# Nanobody variants against a RelE/ParE family toxin

A phenylalanine on a strand near the target's N-terminus is the landmark of this site, with the starting nanobody's CDR2 gathered around its ring. Beside it, helices present a hydrophobic patch bordered by charged side chains. The target is the RelE/ParE family toxin of a Campylobacterales toxin-antitoxin system.

Target sequence: MWSIDFVNQKAVDEFLGIPKNIRSRLTHIFELLKIQGNQLGEPHTKSLQDGFFEIRAKSSEGIARSIYCYQKGKQILILISVVKKKDKLPKSIMQIAKYRLKEFENGNN

Starting nanobody: QLQLVESGGGLVQAGGSMRLSCAASRNIFLFVVGWHRQAPGKQRELVAKIFASFPSYADSVKGRFTISRDNTKNTVYLQMNSLKVEDTAVYYCAATDSRTDETYWGQGTQVTVSS

Co-folded model of the target and the binder:
């Protein structure tokens, strides 16, 4: 079984701030990730580039997206969560995700 | 249905330490788990909460109390140090399912700090 954690408090606040119906769908995918880990794929997760992955949860209220990466020891690290109406992931979101991962790896536990 | 059982309360002298435990009947991954307290004649107040590995604290307990969790035991702890008489209260564990926003409460445990 895999573990899931968040990279920092901002990532937690983003996730908890997602509207309930969208957050519920996203949390269901988190439970699938705990069980299947890197075996989980489309339609629930999508491989991006450079070892980053995307979870998408869609409802009538919008699309929630969480960017995550795999860490050693069967760990999944949630880097950022956003709610957007557009399907495309803005470049700034990937830049923030990369920055947060770098800060985490630099010894912020 | 989620059940929460608090333990660890009792009588302690001012300046002392005590650890409370909140054992959950099932996995509380992605629950916001918090400790609340209610002193006689006062309203219940949030003391500390934790989501994933990220705690937060009320100003009145910062630096004295530490919330932590053990996911393998489905248990959340509140370590209380440098206890003061004003910390005397019934302490309640609460868990809010981040999926549904439904909140589950324990029955509480008494902490009494004597001078």
């Amino acid at each position: 079984m895999w573990s899931i954690d968040f990279v920092n408090q901002k990532a937690v606040d983003e996730f908890l701030g997602i509207p309930k119906n969208i957050r519920s769908r996203l949390t269901h995918i988190f439970e699938l990730l705990k069980i299947q880990g890197n075996q989980l794929g489309e339609p629930h997760t999508k491989s991006l580039q450079d070892g980053f992955f995307e979870i998408r949860a869609k409802s009538s209220e919008g699309i929630a997206r969480s960017i995550y990466c795999y860490q050693k020891g069967k760990q999944i690290l949630i880097l950022i969560s956003v709610v957007k109406k557009k399907d495309k992931l803005p470049k700034s979101i990937m830049q923030i995700a990369k920055y947060r991962l770098k800060e985490f790896e630099n010894g912020n536990n | 249905q989620l059940q929460l059982v608090e333990s660890g309360g009792g009588l302690v002298q001012a300046g002392g330490s005590m650890r409370l435990s909140c054992a959950a009947s099932r996995n509380i991954f992605l629950f916001v788990v918090g400790w609340h307290r209610q002193a006689p004649g006062k309203q219940r107040e949030l003391v500390a909460k934790i989501f994933a590995s990220f705690p937060s604290y009320a100003d009145s307990v910062k630096g004295r109390f530490t919330i932590s969790r053990d996911n393998t035991k489905n248990t959340v702890y509140l370590q209380m140090n440098s206890l003061k008489v004003e910390d005397t209260a019934v302490y309640y564990c609460a868990a809010t399912d981040s999926r549904t926003d439904e909140t589950y409460w324990g029955q509480g445990t008494q902490v009494t700090v004597s001078s």

Every structure and outcome here is a computed prediction, with no affinity measurement behind it. Numbering runs sequentially along each chain and follows no antibody scheme. All substitutions are in the binder, and each mutant is built on and compared with the incumbent, the best design so far.

1. F51W scores far below the starting design. In CDR2, Phe51 sits against the target's hydrophobic patch of Phe6, Val12, Phe15 and Leu16. With tryptophan there, the nanobody cannot be placed reliably, so there are no new contacts to read. The larger indole probably overfills the available space.

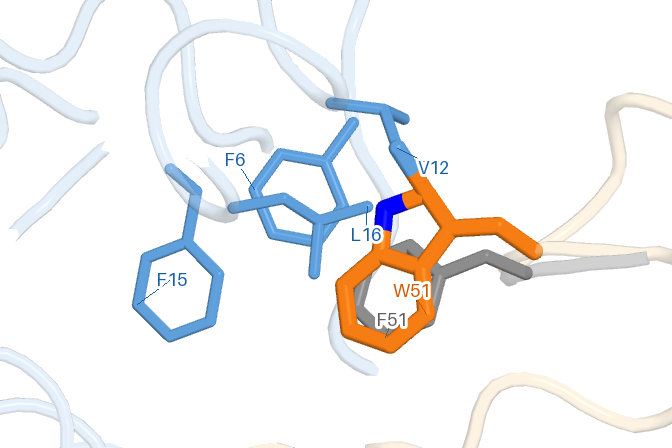
F51W beside target Phe6, Val12, Phe15 and Leu16, with the old side chain gray, the new one orange and target residues blue. Only one of the repeated predictions is pictured each time, with dashes for its possible hydrogen bonds; a bond that most other predictions lack is treated as absent in the text.

2. A52N+D101W ranks far lower than the start. Binder Ala52 originally touches target Phe6, while Asp101 in CDR3 lies against target Lys20 and forms a salt bridge with Arg23. The mutant yields no trustworthy pose. A polar amide beside an aromatic ring and the loss of a charge pair are both plausible costs, but this mutant cannot separate them.

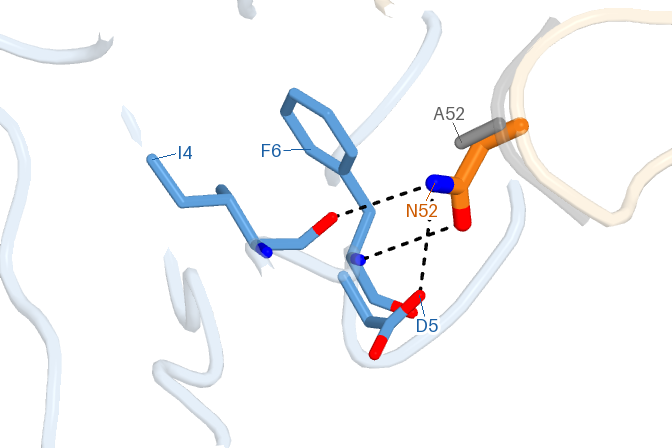
A52N with target Ile4, Asp5 and Phe6.

3. With S53T, the design falls far below the start. The hydrogen bond from CDR2's Ser53 to target Asp5 disappears, and threonine only grazes that residue. Threonine still has a hydroxyl, so the likely trouble is its branching methyl group, which may prevent the orientation needed for the bond.

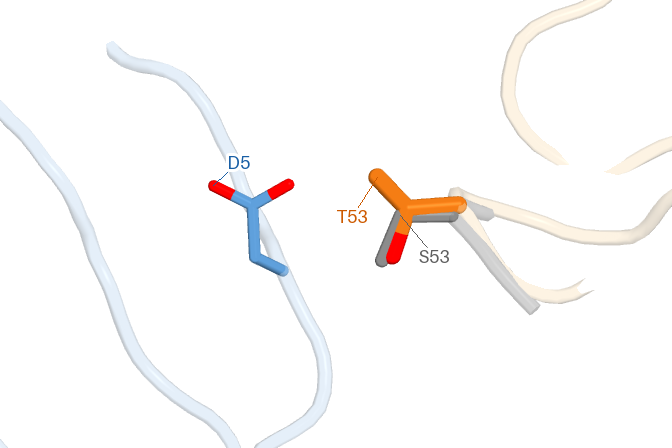
S53T next to target Asp5.

4. F51V+A52R scores far below the start. Binder Phe51 and Ala52 both contact target Phe6, and Phe51 also covers the neighbouring helical patch. No dependable complex emerges for the mutant. Valine may leave that patch underfilled while arginine brings bulk and charge beside it, though neither substitution is tested alone.

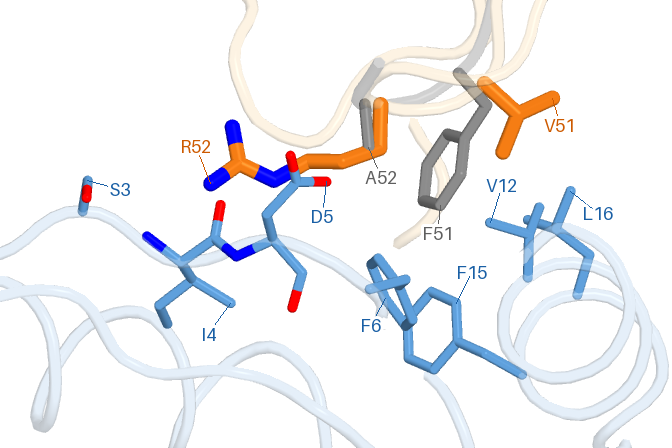
F51V+A52R laid onto the earlier design's pose, with target Ser3, Ile4, Asp5, Phe6, Val12, Phe15 and Leu16.

5. S53H ranks lower than the start. Histidine rests against target Asp5 but does not reproduce serine's hydrogen bond. That remaining contact may be why it costs less than threonine does. Both results suggest that the position suits a small hydrogen-bond donor with the proper geometry.

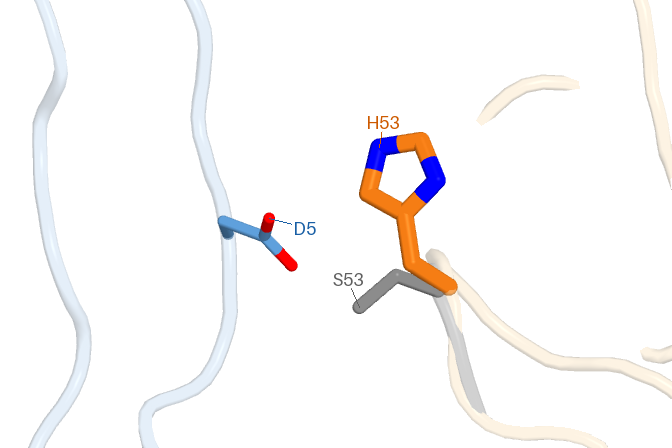
S53H next to target Asp5.

6. A52Y scores below the start, which remains the incumbent. Where alanine touches only target Phe6, tyrosine also reaches Ile4 and Asp5. In CDR1, however, Phe29 loses target Ile4 and Leu30 loses target Phe30. The large ring appears to gain its contacts at a neighbouring loop's expense.

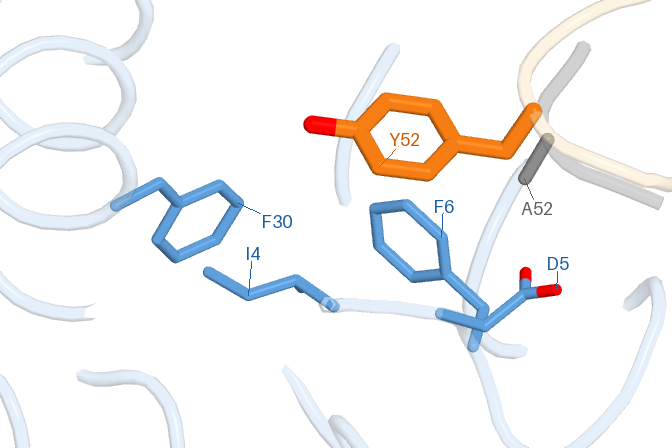
A52Y among target Ile4, Asp5, Phe6 and Phe30.

7. F54H+R99A ranks higher and becomes the incumbent. In CDR2, His54 keeps phenylalanine's contacts with target Phe6, Asn8 and Val12, gives up Gln9, and adds a hydrogen bond to the Phe6 backbone. In CDR3, Ala99 meets target Ser24 and Thr27, as arginine did. The new bond may help, as may removing a positive charge near target Lys20 and Arg23, but the credit cannot be assigned to either substitution.

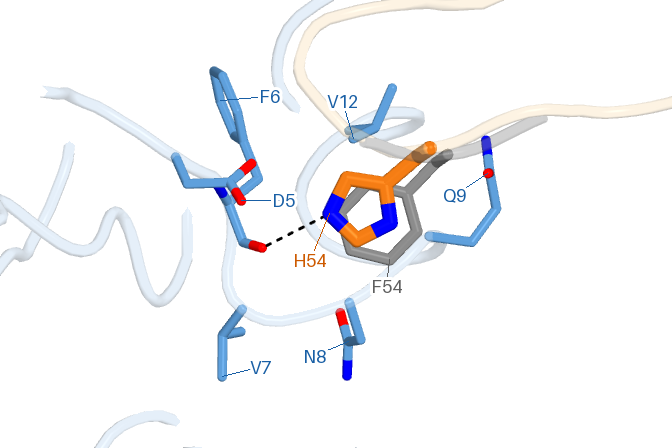
F54H with target Asp5, Phe6, Val7, Asn8, Gln9 and Val12.

8. S98A scores above the incumbent and is carried forward. This CDR3 residue bonds to target Arg23 through its own backbone, so the hydrogen bond survives the substitution. The unchanged contacts do not explain the gain. Possibly a methyl group is easier than a hydroxyl to bury near target Phe15 and Leu16.

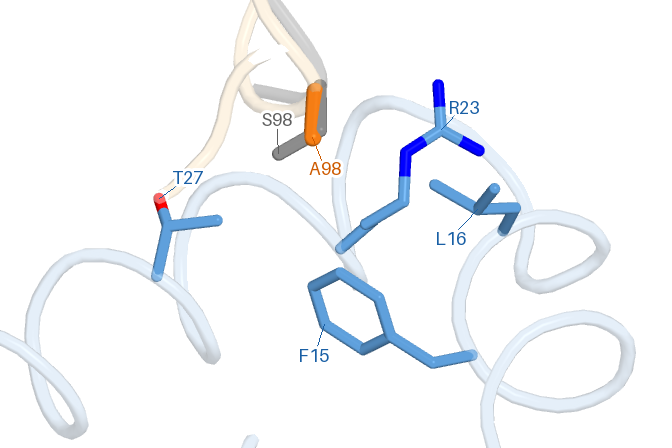
S98A among target Phe15, Leu16, Arg23 and Thr27.

9. A98D drops the design far below the incumbent. Binder Ala98 makes the backbone hydrogen bond to target Arg23, whereas the aspartate mutant has no reliable placement. An acid near arginine might look attractive, but this side chain probably faces the hydrophobic patch, where burying a carboxylate would be costly.

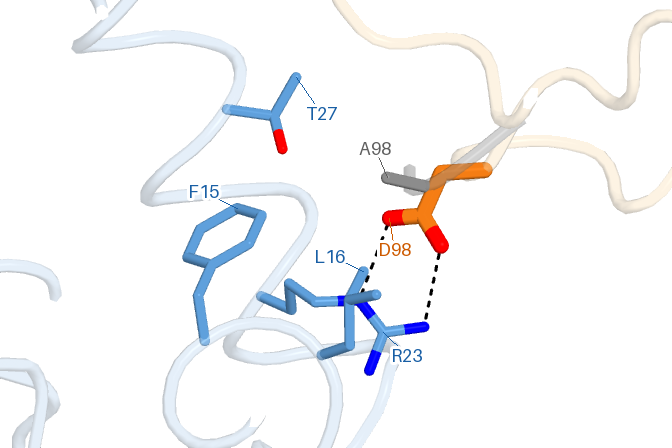
A98D among target Phe15, Leu16, Arg23 and Thr27.

10. D101G ranks lower than the incumbent. Glycine gives up the salt bridge to target Arg23 and keeps only a faint contact with Lys20. An acid seems useful against this basic edge of the site, although extra flexibility in CDR3 could also contribute to the loss.

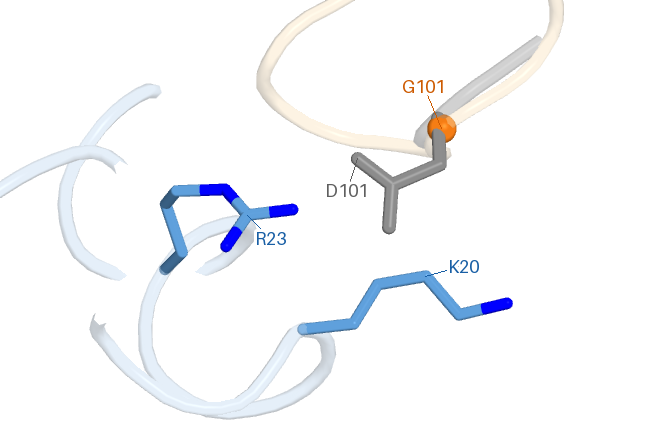
D101G with target Lys20 and Arg23.

11. T100S scores about level with the incumbent and is not kept. Threonine and serine alike only brush target Lys20. This CDR3 position is peripheral, which probably explains why removing a methyl group matters so little.

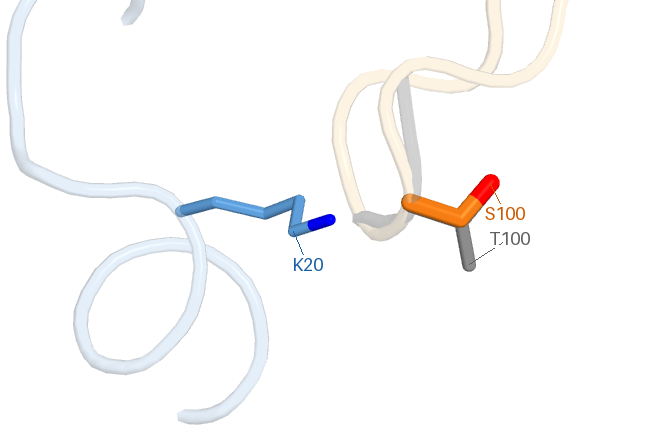
T100S near target Lys20.

12. F29D ranks higher and takes over as the incumbent. In CDR1, Phe29 lies against target Ile4 and Lys34. Aspartate lets go of Ile4 but stays against Lys34, now with a salt bridge. Elsewhere, binder Leu30 gains contact with target Glu31, binder Ala52 with target Asp5, and binder Ala98 with target Phe15. The charge pair, perhaps with closer seating of the loops, seems to outweigh the lost ring.

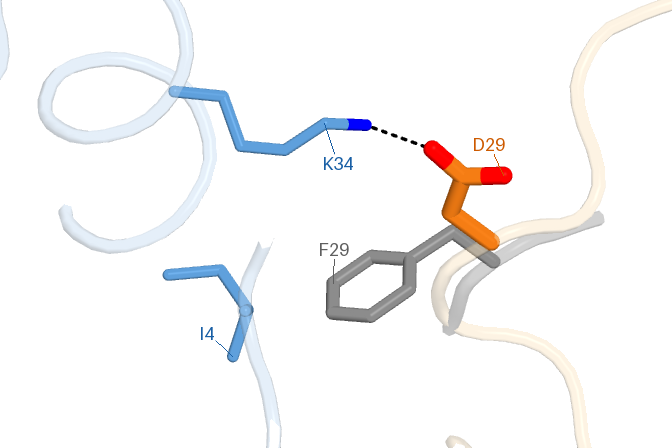
F29D with target Ile4 and Lys34.

13. L30I scores below the incumbent. Leu30 in CDR1 spans target Ile4, Thr27, Phe30 and Glu31, of which isoleucine retains only Thr27. Binder Ala98 also loses target Phe15. The isomers are similarly hydrophobic, so shape is the likely cause: branching closer to the backbone seems to fit this surface less well.

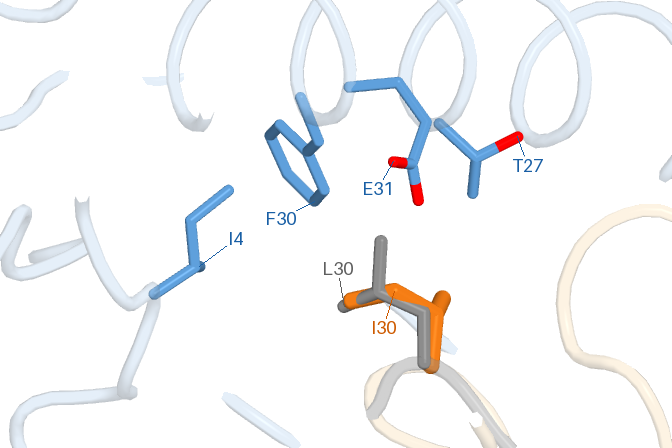
L30I among target Ile4, Thr27, Phe30 and Glu31.

14. A52V+S56V leaves the ranking about the same, and the incumbent stays. Val52 keeps alanine's contacts with target Asp5 and Phe6. Val56, also in CDR2, just reaches target Gln9, where serine has no consistent partner. Binder Ser53 loses its backbone hydrogen bond to target Asp5, and binder Ala98 loses target Phe15. Small gains may offset these losses, but the contacts do not settle it.

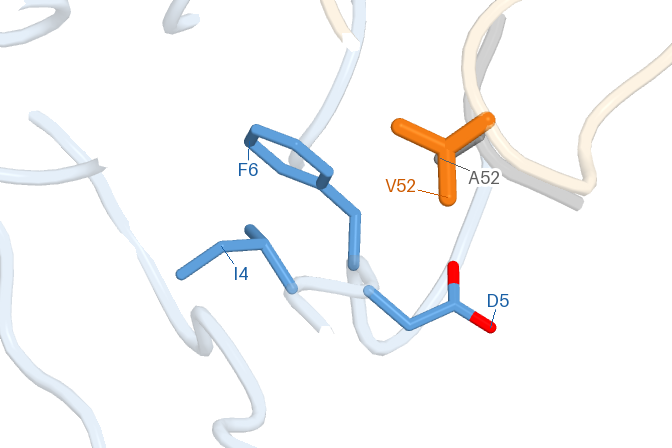
A52V with target Ile4, Asp5 and Phe6.

15. F51V+A98W ranks roughly even with the incumbent and is not carried forward. Val51 holds target Val12 and Leu16 but releases Phe6 and Phe15. Trp98 keeps alanine's contact with target Phe15 and its backbone bond to Arg23, and extends to Ile4, Phe6, Leu16 and Thr27. Binder Leu30 also gains target Lys34. The indole apparently fills from CDR3 the space vacated in CDR2, a compensation absent from F51V+A52R.

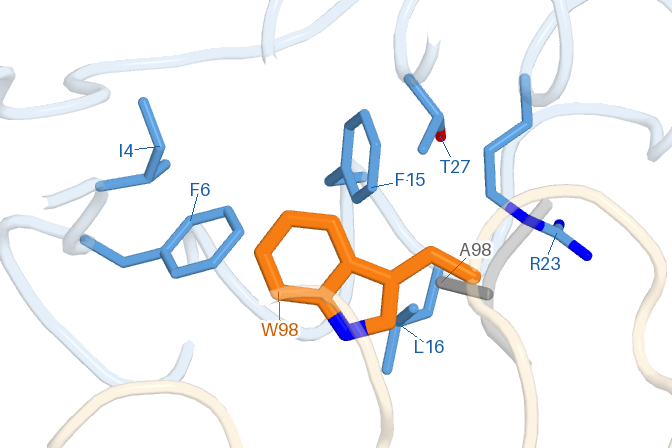
A98W among target Ile4, Phe6, Phe15, Leu16, Arg23 and Thr27.

16. P55K scores on a par with the incumbent and is not adopted. Pro55 in CDR2 makes only glancing contact with target Gln9, and lysine finds no lasting partner. This side chain seems to contribute little, despite sitting next to binder His54.

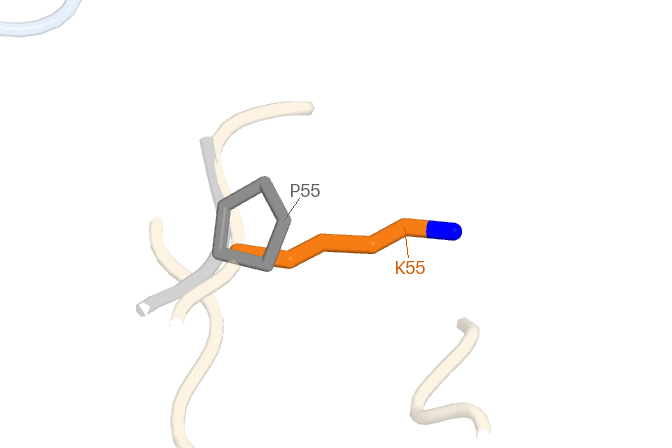
P55K, with no target residue near enough to be drawn.

The best design overall is mutant 12, which carries F29D+F54H+S98A+R99A. It ranks far higher than the start, and its interface is predicted with confidence.

Final nanobody: QLQLVESGGGLVQAGGSMRLSCAASRNIDLFVVGWHRQAPGKQRELVAKIFASHPSYADSVKGRFTISRDNTKNTVYLQMNSLKVEDTAVYYCAATDAATDETYWGQGTQVTVSS

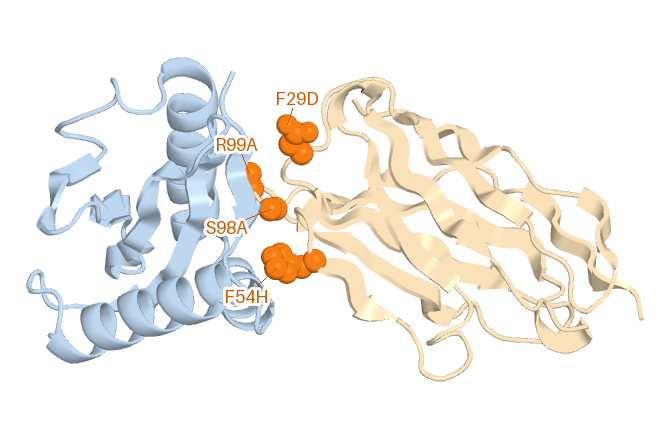
The whole final complex, with the target pale blue, the binder pale orange and side chains that differ from the start as orange spheres.

The predictions favor a binder that covers the target's Phe6, Val12, Phe15 and Leu16 with an aromatic ring. Binder Phe51 with a small Ala98 does this, Val51 with Trp98 does about as well, and Val32 adds contact with target Leu16. Along the target's strand, the preferred binder residues are a small nonpolar one at 52 and Ser53, which hydrogen-bonds to target Asp5. Binder His54, bonded to the backbone of target Phe6, is favored together with Ala99. Leucine suits binder position 30, where it spans strand and helix. At the edges, the predictions favor acids: binder Asp29 for target Lys34, and binder Asp101 for target Arg23. Binder positions 55, 56 and 100 appear tolerant of the substitutions tried.

The predictions disfavor tryptophan at 51, tyrosine at 52, threonine or histidine at 53, isoleucine at 30, aspartate at 98 and glycine at 101. Better predicted binding here goes with a closely fitted nonpolar centre, well-aligned hydrogen bonds along the strand, and negative charge kept to the rim.